# Side-chain requirements for an antibody Fv against the molybdopterin synthase sulfur carrier subunit

The target was the bacterial molybdopterin synthase sulfur carrier subunit: MTITVQFFALLRDRAGVGETKVSLPDGMTVEQAVDRLTAQFPAIVGAVSRIAFAVNREYADGQTILHDGDELALIPPVSGG

The starting antibody Fv, numbered sequentially along each chain, was: VH: QVQLVQSGAEVKKPGSSVKVSCKASGGSISDYSISWVRQAPGQGLEWMGWIIPIIGMTNYAQKFQGRVIITADESSNTAYMELNSLKSEDTAVYYCAKDEIEKVEEFYIPADGIFDIWGQGTMVTVSS VL: DIVLTQTPLSLPVSLGDQASISCRSSQSLLDSDGDNDLHWYLQKPGQSPKLLIYKASNRDSGVPDRFSGSGSGTDFTLKISRVEAEDLGVYFCSQVGRWFTYTFGAGTKLELK

Modelled complex:
């Protein structure tokens, strides 16, 4: 499957792009997809420890199953308020 | 200062449901996340889930997924927790507590997991 | 899920004693800003929990300076330099995890000998 990953805030800065397309095995969860993304974008590793997700602009959790054409948003907390 | 005032104690039979209210004053629930935490007699604290009322987003602990429904009514400044299919092990004091939220571009998320204000607790007893 | 292990579960003291309570996390609680997302609450008998220490070492407003929090990563400690009667109750550590899921330690009951 192919999904579009969107990086927000600190993650956008560390990834160097606002979004990218990623090829994944079918049936992966959000958690599994994030783990693969840290290999492809090593600079985000320290920033994915506590993040929220949206799939097709609806909030999701790490166990949500992704499908071909999905949009996955990675939303980190804003530290230092 | 925000205050959270909960509904009164309830006695329920196994298999029934309970809905506990948590009314805020001194601030709007739309500015916060509201968590529900329970404590069985003589036991520790167990987080059940939260709601971000401004967007209606919820998250539930896996243990309660499918049995708990957390809602909010902005017009009455009140959050609710409904627990279905009650069992005797659901006998506990149920607390609501608030945490801050953060706006990240177009999204809202919980802040640091700091429960600075708690309701007084609601005893729910499940017995036959 | 992240597991928080508190020790001891019961801590008998005399008034004026120093008390020390441990909270150990199954995973590092250090976030990307260098903050430890570990918090401490005190529940006095018959009361709701109250925030005591946030982010490992910061006292909440109105908390006496005899309370101090320390630690980083996985090992955290709450200390009371001189226990007073108002300090008796159950102490809980807490954390927020990767999916904004929350967990608590089992609690440490601080009680008179």
């Amino acid at each position: 499957m192919t999904i579009t990953v969107q990086f927000f805030a600190l993650l956008r800065d560390r990834a160097g792009v606002g979004e990218t397309k990623v090829s994944l095995p079918d049936g992966m969860t959000v958690e599994q997809a994030v783990d693969r993304l840290t290999a492809q974008f090593p600079a985000i590793v320290g920033a994915v420890s506590r993040i929220a997700f949206a799939v097709n602009r609806e909030y999701a959790d790490g166990q949500t199953i992704l499908h071909d054409g999905d949009e996955l948003a990675l939303i980190p907390p804003v530290s230092g308020g | 200062q925000v205050q959270l005032v909960q509904s009164g104690a309830e006695v329920k039979k196994p298999g029934s449901s309970v809905k506990v209210s948590c009314k805020a004053s001194g601030g709007s629930i739309s500015d916060y996340s509201i968590s529900w935490v329970r404590q069985a007699p003589g036991q520790g604290l167990e987080w059940m889930g939260w709601i971000i009322p401004i967007i209606g987003m919820t998250n539930y602990a896996q243990k309660f997924q499918g049995r708990v429904i957390i809602t909010a009514d902005e017009s009455s400044n009140t959050a609710y927790m409904e627990l279905n299919s009650l069992k005797s092990e659901d006998t506990a004091v149920y607390y609501c507590a608030k945490d801050e939220i953060e706006k990240v571009e177009e999204f809202y998320i919980p802040a640091d997991g700091i429960f600075d204000i708690w309701g007084q607790g609601t005893m729910v007893t499940v017995s036959s | 899920d992240i597991v928080l292990t508190q020790t001891p579960l019961s801590l008998p003291v005399s008034l004026g004693d120093q008390a020390s309570i441990s909270c150990r996390s199954s995973q590092s609680l250090l976030d990307s800003d260098g903050d430890n997302d570990l918090h401490w609450y005190l529940q006095k008998p018959g009361q709701s929990p109250k925030l005591l220490i946030y982010k490992a070492s910061n006292r909440d407003s109105g908390v006496p300076d005899r309370f101090s929090g320390s630690g980083s990563g996985t090992d955290f400690t709450l200390k009371i330099s001189r226990v007073e009667a108002e300090d008796l109750g159950v102490y809980f550590c807490s954390q927020v995890g990767r999916w904004f899921t929350y967990t608590f330690g089992a609690g440490t009951k601080l009680e008179l000998k």

All structures and outcomes described here were predicted by computation, and none was checked by experiment.

## The light-chain loops

The interaction between the target and the light W99->Y variant was predicted to benefit. In CDR-L3, the tryptophan had rested against target E31, F53 and G62. Tyrosine kept the first two and exchanged G62 for I51, suggesting that the smaller ring fitted this patch better. Although light D33 lost its packing against target S79, this design became the current lead.

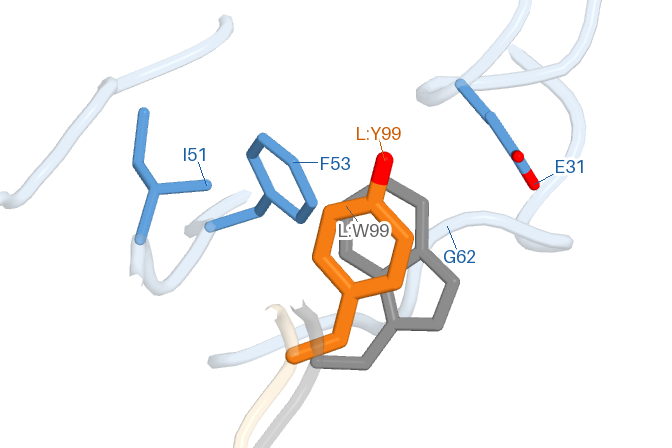
Light W99->Y beside target E31, I51, F53 and G62, with the old side chain gray, the new one orange and target residues blue. Dashes in these pictures mark polar contacts in a single prediction; the text follows the consensus of the predictions, so the two can differ.

Introduced together, light S32->Y, R98->H and T101->P were a setback for predicted binding. Light Y32 reached target L10, A47, P77 and S79, far beyond the serine's range. However, light H98 bonded to target S49 in place of V48 and I51, and light V96 and F100 both slipped off target R50. Light position 101 made no lasting contact as either residue.

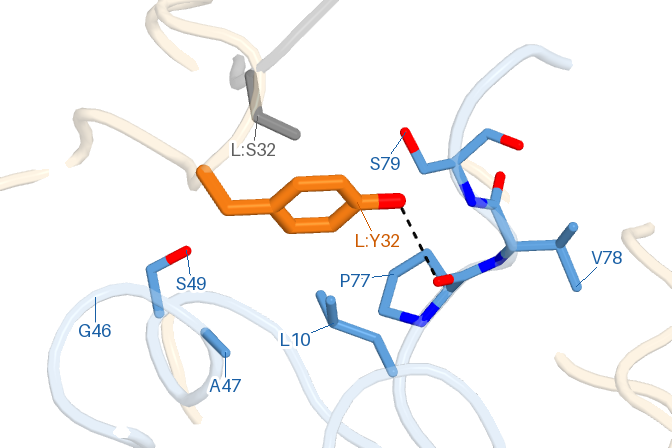
Light S32->Y with target L10, A47, S49, P77 and S79.

For binding to the target, heavy E102->P with light D33->I and Y99->F was computed to be detrimental. Proline gave up the glutamate's packing on target P77 and V78 and its hydrogen bond to the V78 backbone. Light I33 picked up target V78 and light F99 stayed against target E31 and F53, but these contacts apparently did not compensate.

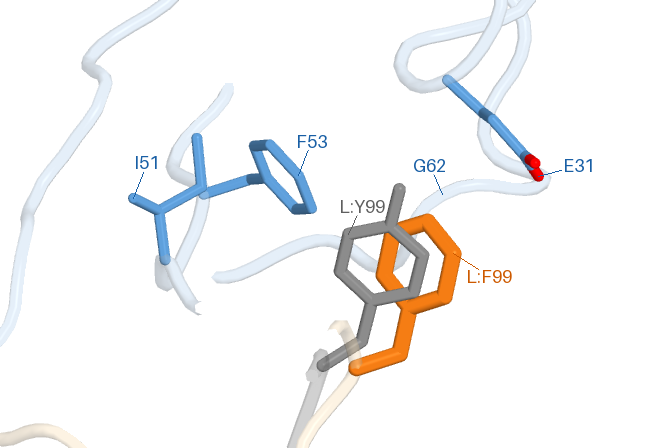
Light Y99->F with target E31, I51, F53 and G62.

With light G97->K, Y99->W and T101->D, the modelled interaction suffered greatly, and the complex could not be placed reliably. The glycine had grazed target R50, so a long cationic lysine may have been unwelcome there, although the design also undid the earlier tyrosine replacement.

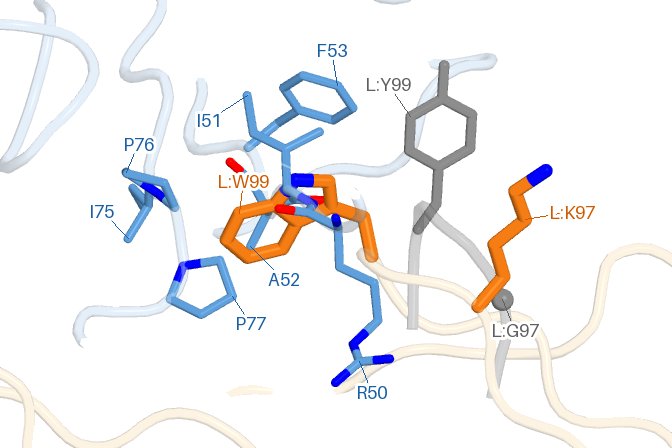
Light Y99->W and G97->K, laid onto the earlier design's pose, near target R50, I51, F53 and P77.

## CDR-H3 and its neighbouring loops

In the current lead, heavy F107->M and Y108->L with light R98->K were a large setback for predicted binding, leaving the pose uncertain. Heavy F107 had sat among target F8, A54, Y59 and I75, where flexible methionine might substitute poorly for a flat ring. The other two positions had hydrogen-bonded to target Y59, V48 and I51, mainly through their own backbones.

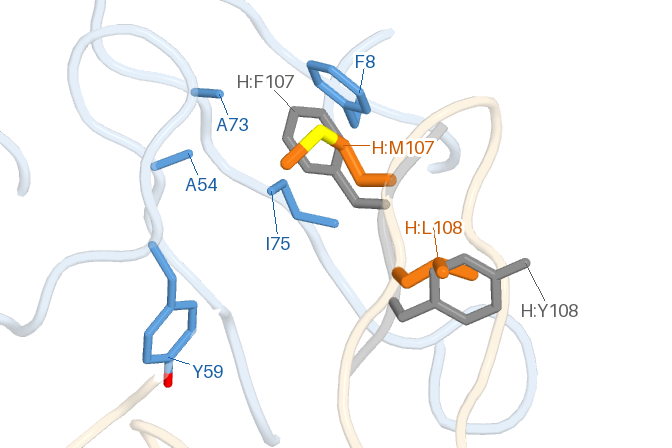
Heavy F107->M and Y108->L with target F8, A54, Y59 and I75.

For modelled binding, heavy I109->P with light V96->A and F100->P was strongly detrimental. Heavy I109 had covered target P77, while both light residues had leaned on target R50. No dependable structure emerged, but reduced hydrophobic surface and the backbone constraints of two prolines were plausible causes.

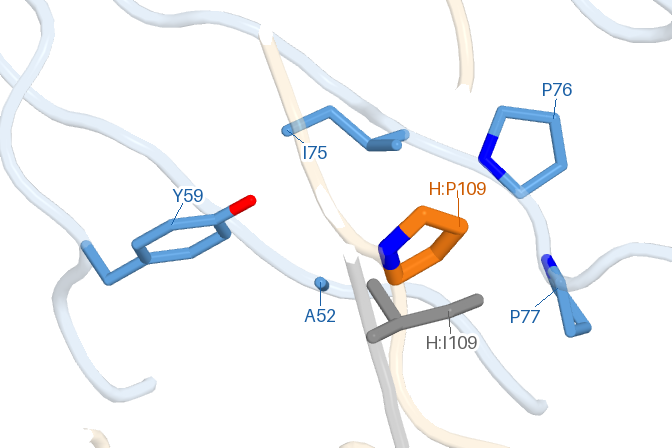
Heavy I109->P with target A52, Y59, I75 and P77.

The interaction with the variant carrying heavy M57->K, heavy F107->W and light D37->E was predicted to benefit. In CDR-H2, heavy K57 stayed on target Y59 and added a salt bridge to target E58. The larger ring of heavy W107 kept the phenylalanine's partners and extended to target R57 and A73. Light E37 preserved the salt bridge to target R50 and, being longer, also packed against it. No replacement could be credited alone, and all three passed into the current lead.

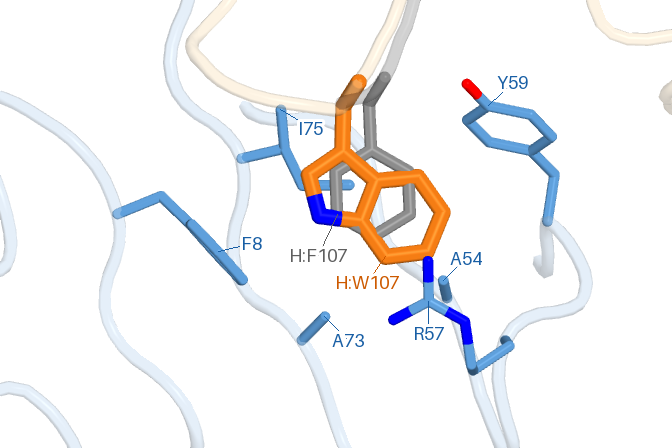
Heavy F107->W with target F8, A54, R57, Y59, A73 and I75.

Added to this binder, heavy A111->P with light R98->K and F100->W was a severe setback for computed binding, with no trustworthy pose. The backbone of heavy A111 had hydrogen-bonded to target R50, an arrangement that proline could have disturbed. Tryptophan may also have crowded target R50, I51 and A52, where light F100 had lain.

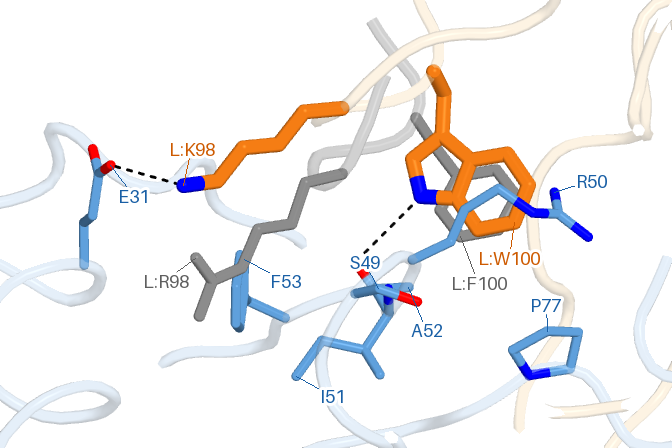
Light R98->K and F100->W with target S49, R50, I51 and A52.

## The patches around target I75 and F53

For predicted binding, heavy V104->A with light Y99->Q and T101->I was highly detrimental. Alanine only brushed target I75 and V78, which valine had covered. Light Q99 retained target F53 but lost the tyrosine's hydrogen bond to E31 and its packing on D61 and G62, while light I101 found no stable partner. The salt bridge from heavy K57 to target E58 also disappeared.

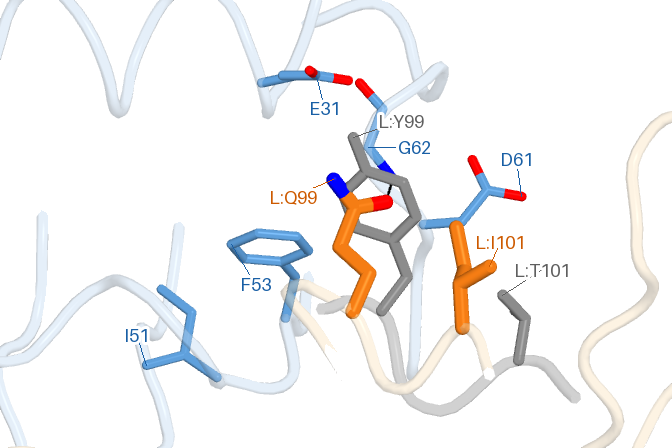
Light Y99->Q and T101->I with target E31, F53, D61 and G62.

The interaction between the target and the heavy V104->T variant was expected to suffer. Threonine kept target I75 and gained a hydrogen bond to the backbone of target P76, but lost V78. Because the two side chains are similar in shape, this isolated replacement suggested that nonpolar packing mattered more here than an added polar bond.

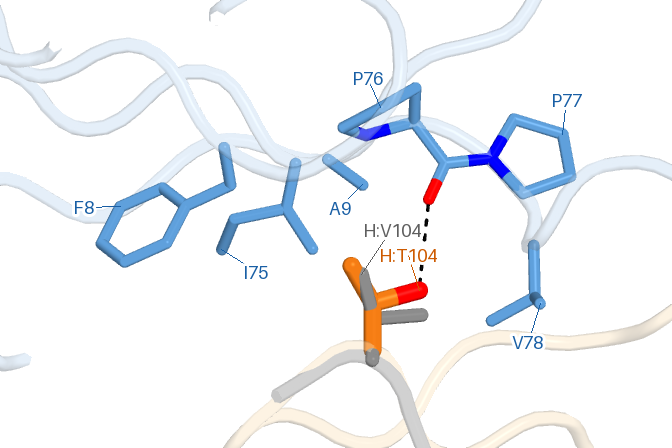
Heavy V104->T with target I75, P76 and V78.

Introduced jointly, heavy T58->F and V104->Y with light G97->E were a major setback for modelled binding. The pose was unresolved, so contacts could not explain the result. Tyrosine may have been too bulky for the valine's place beside target I75 and V78; the other two positions had scarcely met the target.

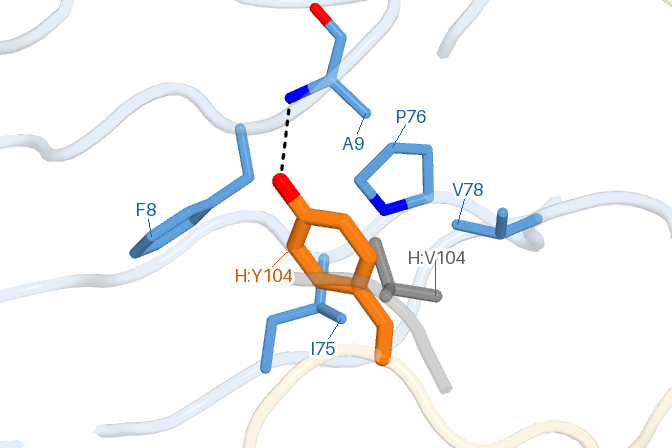
Heavy V104->Y with target F8, A9, I75, P76 and V78.

## The surface around target R50 and Y59

For binding to the target, heavy Y108->R with light G97->S and R98->Q was predicted to be detrimental. Heavy R108 kept the backbone hydrogen bond to target Y59, and light S97 remained peripheral. Light Q98 moved from target S49 to R50 and lost the backbone pairing with I51. Hydrogen bonds from heavy E105 to target A9 and from light Y99 to target E31 also vanished.

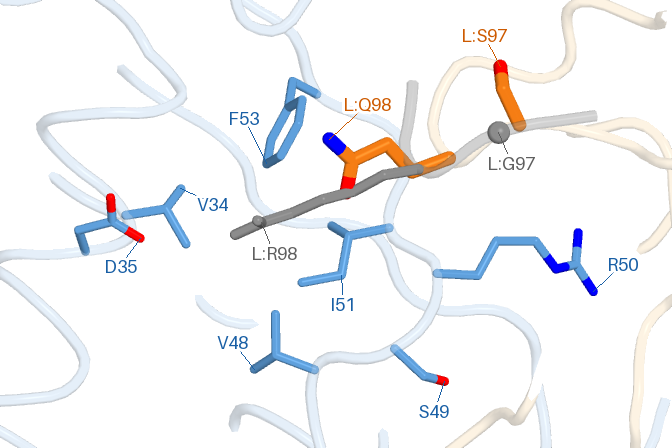
Light R98->Q and G97->S with target S49, R50, I51 and F53.

With heavy E105->H and light Y99->V and F100->L, the computed interaction suffered badly, and no reliable arrangement was found. Histidine removed the negative charge that had paired with target R12. The light replacements took aromatic rings away from the target stretch between R50 and F53, and either loss could have contributed.

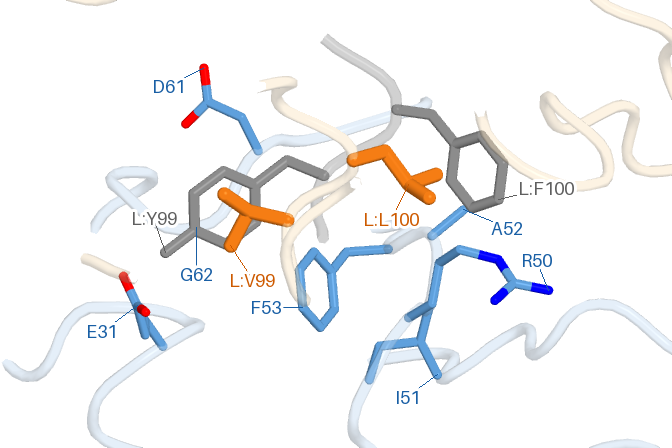
Light Y99->V and F100->L with target E31, R50, I51, A52 and F53.

Introduced into the current lead, light S32->Y, R98->H and F100->S were a large improvement for predicted binding, and all were carried forward. Where serine had hardly reached the target, light Y32 lay against target L10 and A47 and hydrogen-bonded to the P77 backbone. Light H98 kept target S49 and spread across R50, I51 and F53. Light S100 left the phenylalanine's site for target D61, and light Y99 took over that site on target R50, I51 and A52. Light D31 also gained a salt bridge to target R50.

The same tyrosine and histidine had fared worse alongside light T101->P. The small serine may have allowed CDR-L3 to rearrange, but the two designs also came from different leads, so its role was not isolated.

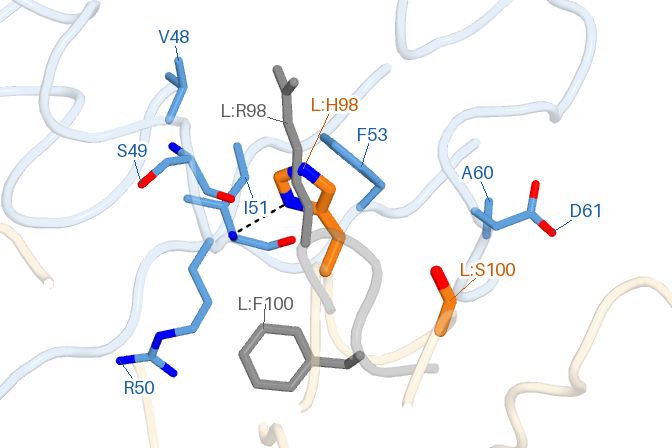
Light R98->H and F100->S with target S49, R50, I51, F53 and D61.

For modelled binding, heavy N59->L with light D31->G and D35->W was roughly neutral, and the current lead was retained. Leucine added target A60 to the asparagine's contact with Y59, glycine surrendered the salt bridge to target R50, and tryptophan made no persistent contact. Renewed packing of light Y99 on target E31, F53 and G62 may have offset the losses.

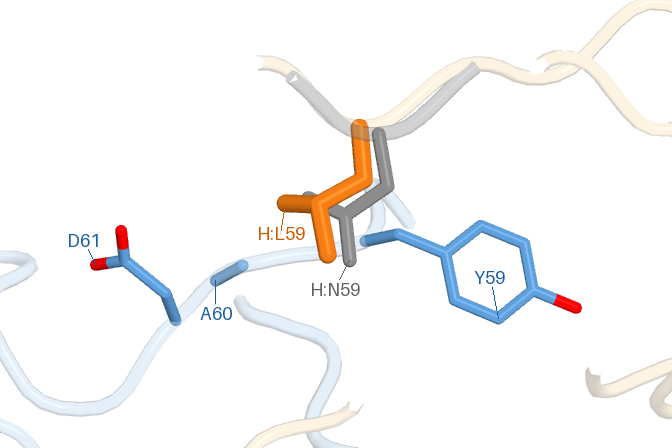
Heavy N59->L with target Y59, A60 and D61.

The interaction with the variant carrying heavy I55->W and light E37->I and H98->A was predicted to suffer greatly. Despite its size, heavy W55 largely lost the isoleucine's contact with target Y59. Light I37 still touched target R50 but could not pair with its charge, and light A98 only skimmed the target segment from S49 to I51 that histidine had held.

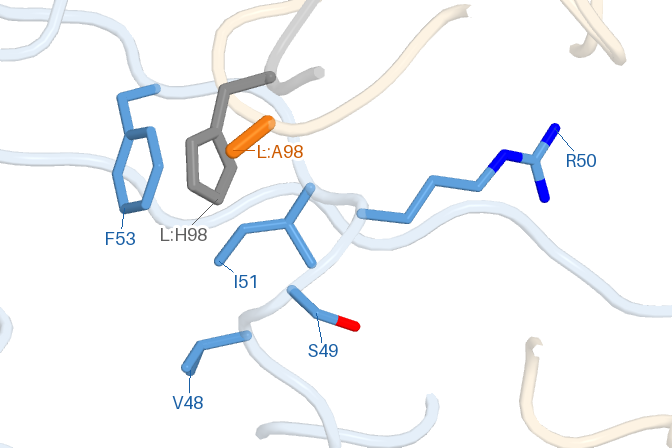
Light H98->A with target S49, R50, I51 and F53.

## The interface as a whole

The best design combined heavy M57->K and F107->W with light S32->Y, D37->E, R98->H, W99->Y and F100->S, and was predicted to bind far better than the starting Fv. Its sequence was: VH: QVQLVQSGAEVKKPGSSVKVSCKASGGSISDYSISWVRQAPGQGLEWMGWIIPIIGKTNYAQKFQGRVIITADESSNTAYMELNSLKSEDTAVYYCAKDEIEKVEEWYIPADGIFDIWGQGTMVTVSS VL: DIVLTQTPLSLPVSLGDQASISCRSSQSLLDYDGDNELHWYLQKPGQSPKLLIYKASNRDSGVPDRFSGSGSGTDFTLKISRVEAEDLGVYFCSQVGHYSTYTFGAGTKLELK

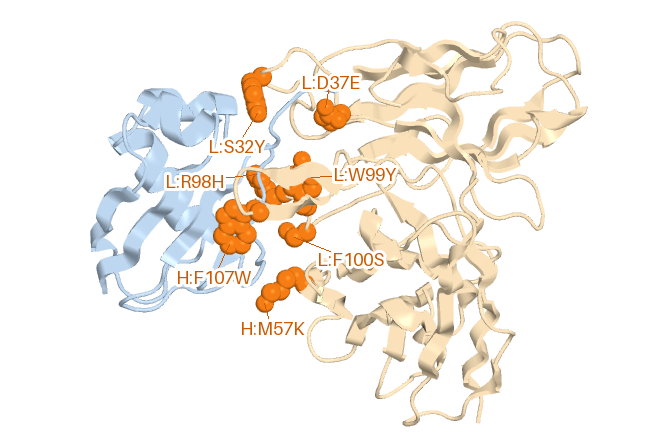
The whole final complex, with the target pale blue, the binder pale orange and side chains that differ from the start as orange spheres.

On the heavy chain, the predictions favored a large aromatic residue at 107 among target F8, Y59 and I75, and a compact, nonpolar valine at 104. Complementary charges surrounded them, with heavy K57, E105 and E106 facing target E58, R12 and R57, respectively, while heavy E102 held the backbone of the target's tail.

On the light chain, they favored an acid at 37, which joined light D31 and heavy D112 around target R50, although D31 was dispensable in one combination. Rings capable of hydrogen bonding suited light 32, 98 and 99 when accompanied by serine at light 100.

The predictions disfavored designs that put proline into either CDR3, replaced light G97, or made heavy 104 smaller, bulkier or more polar. Only light W99->Y and heavy V104->T were examined alone, so the other preferences applied to combinations of replacements.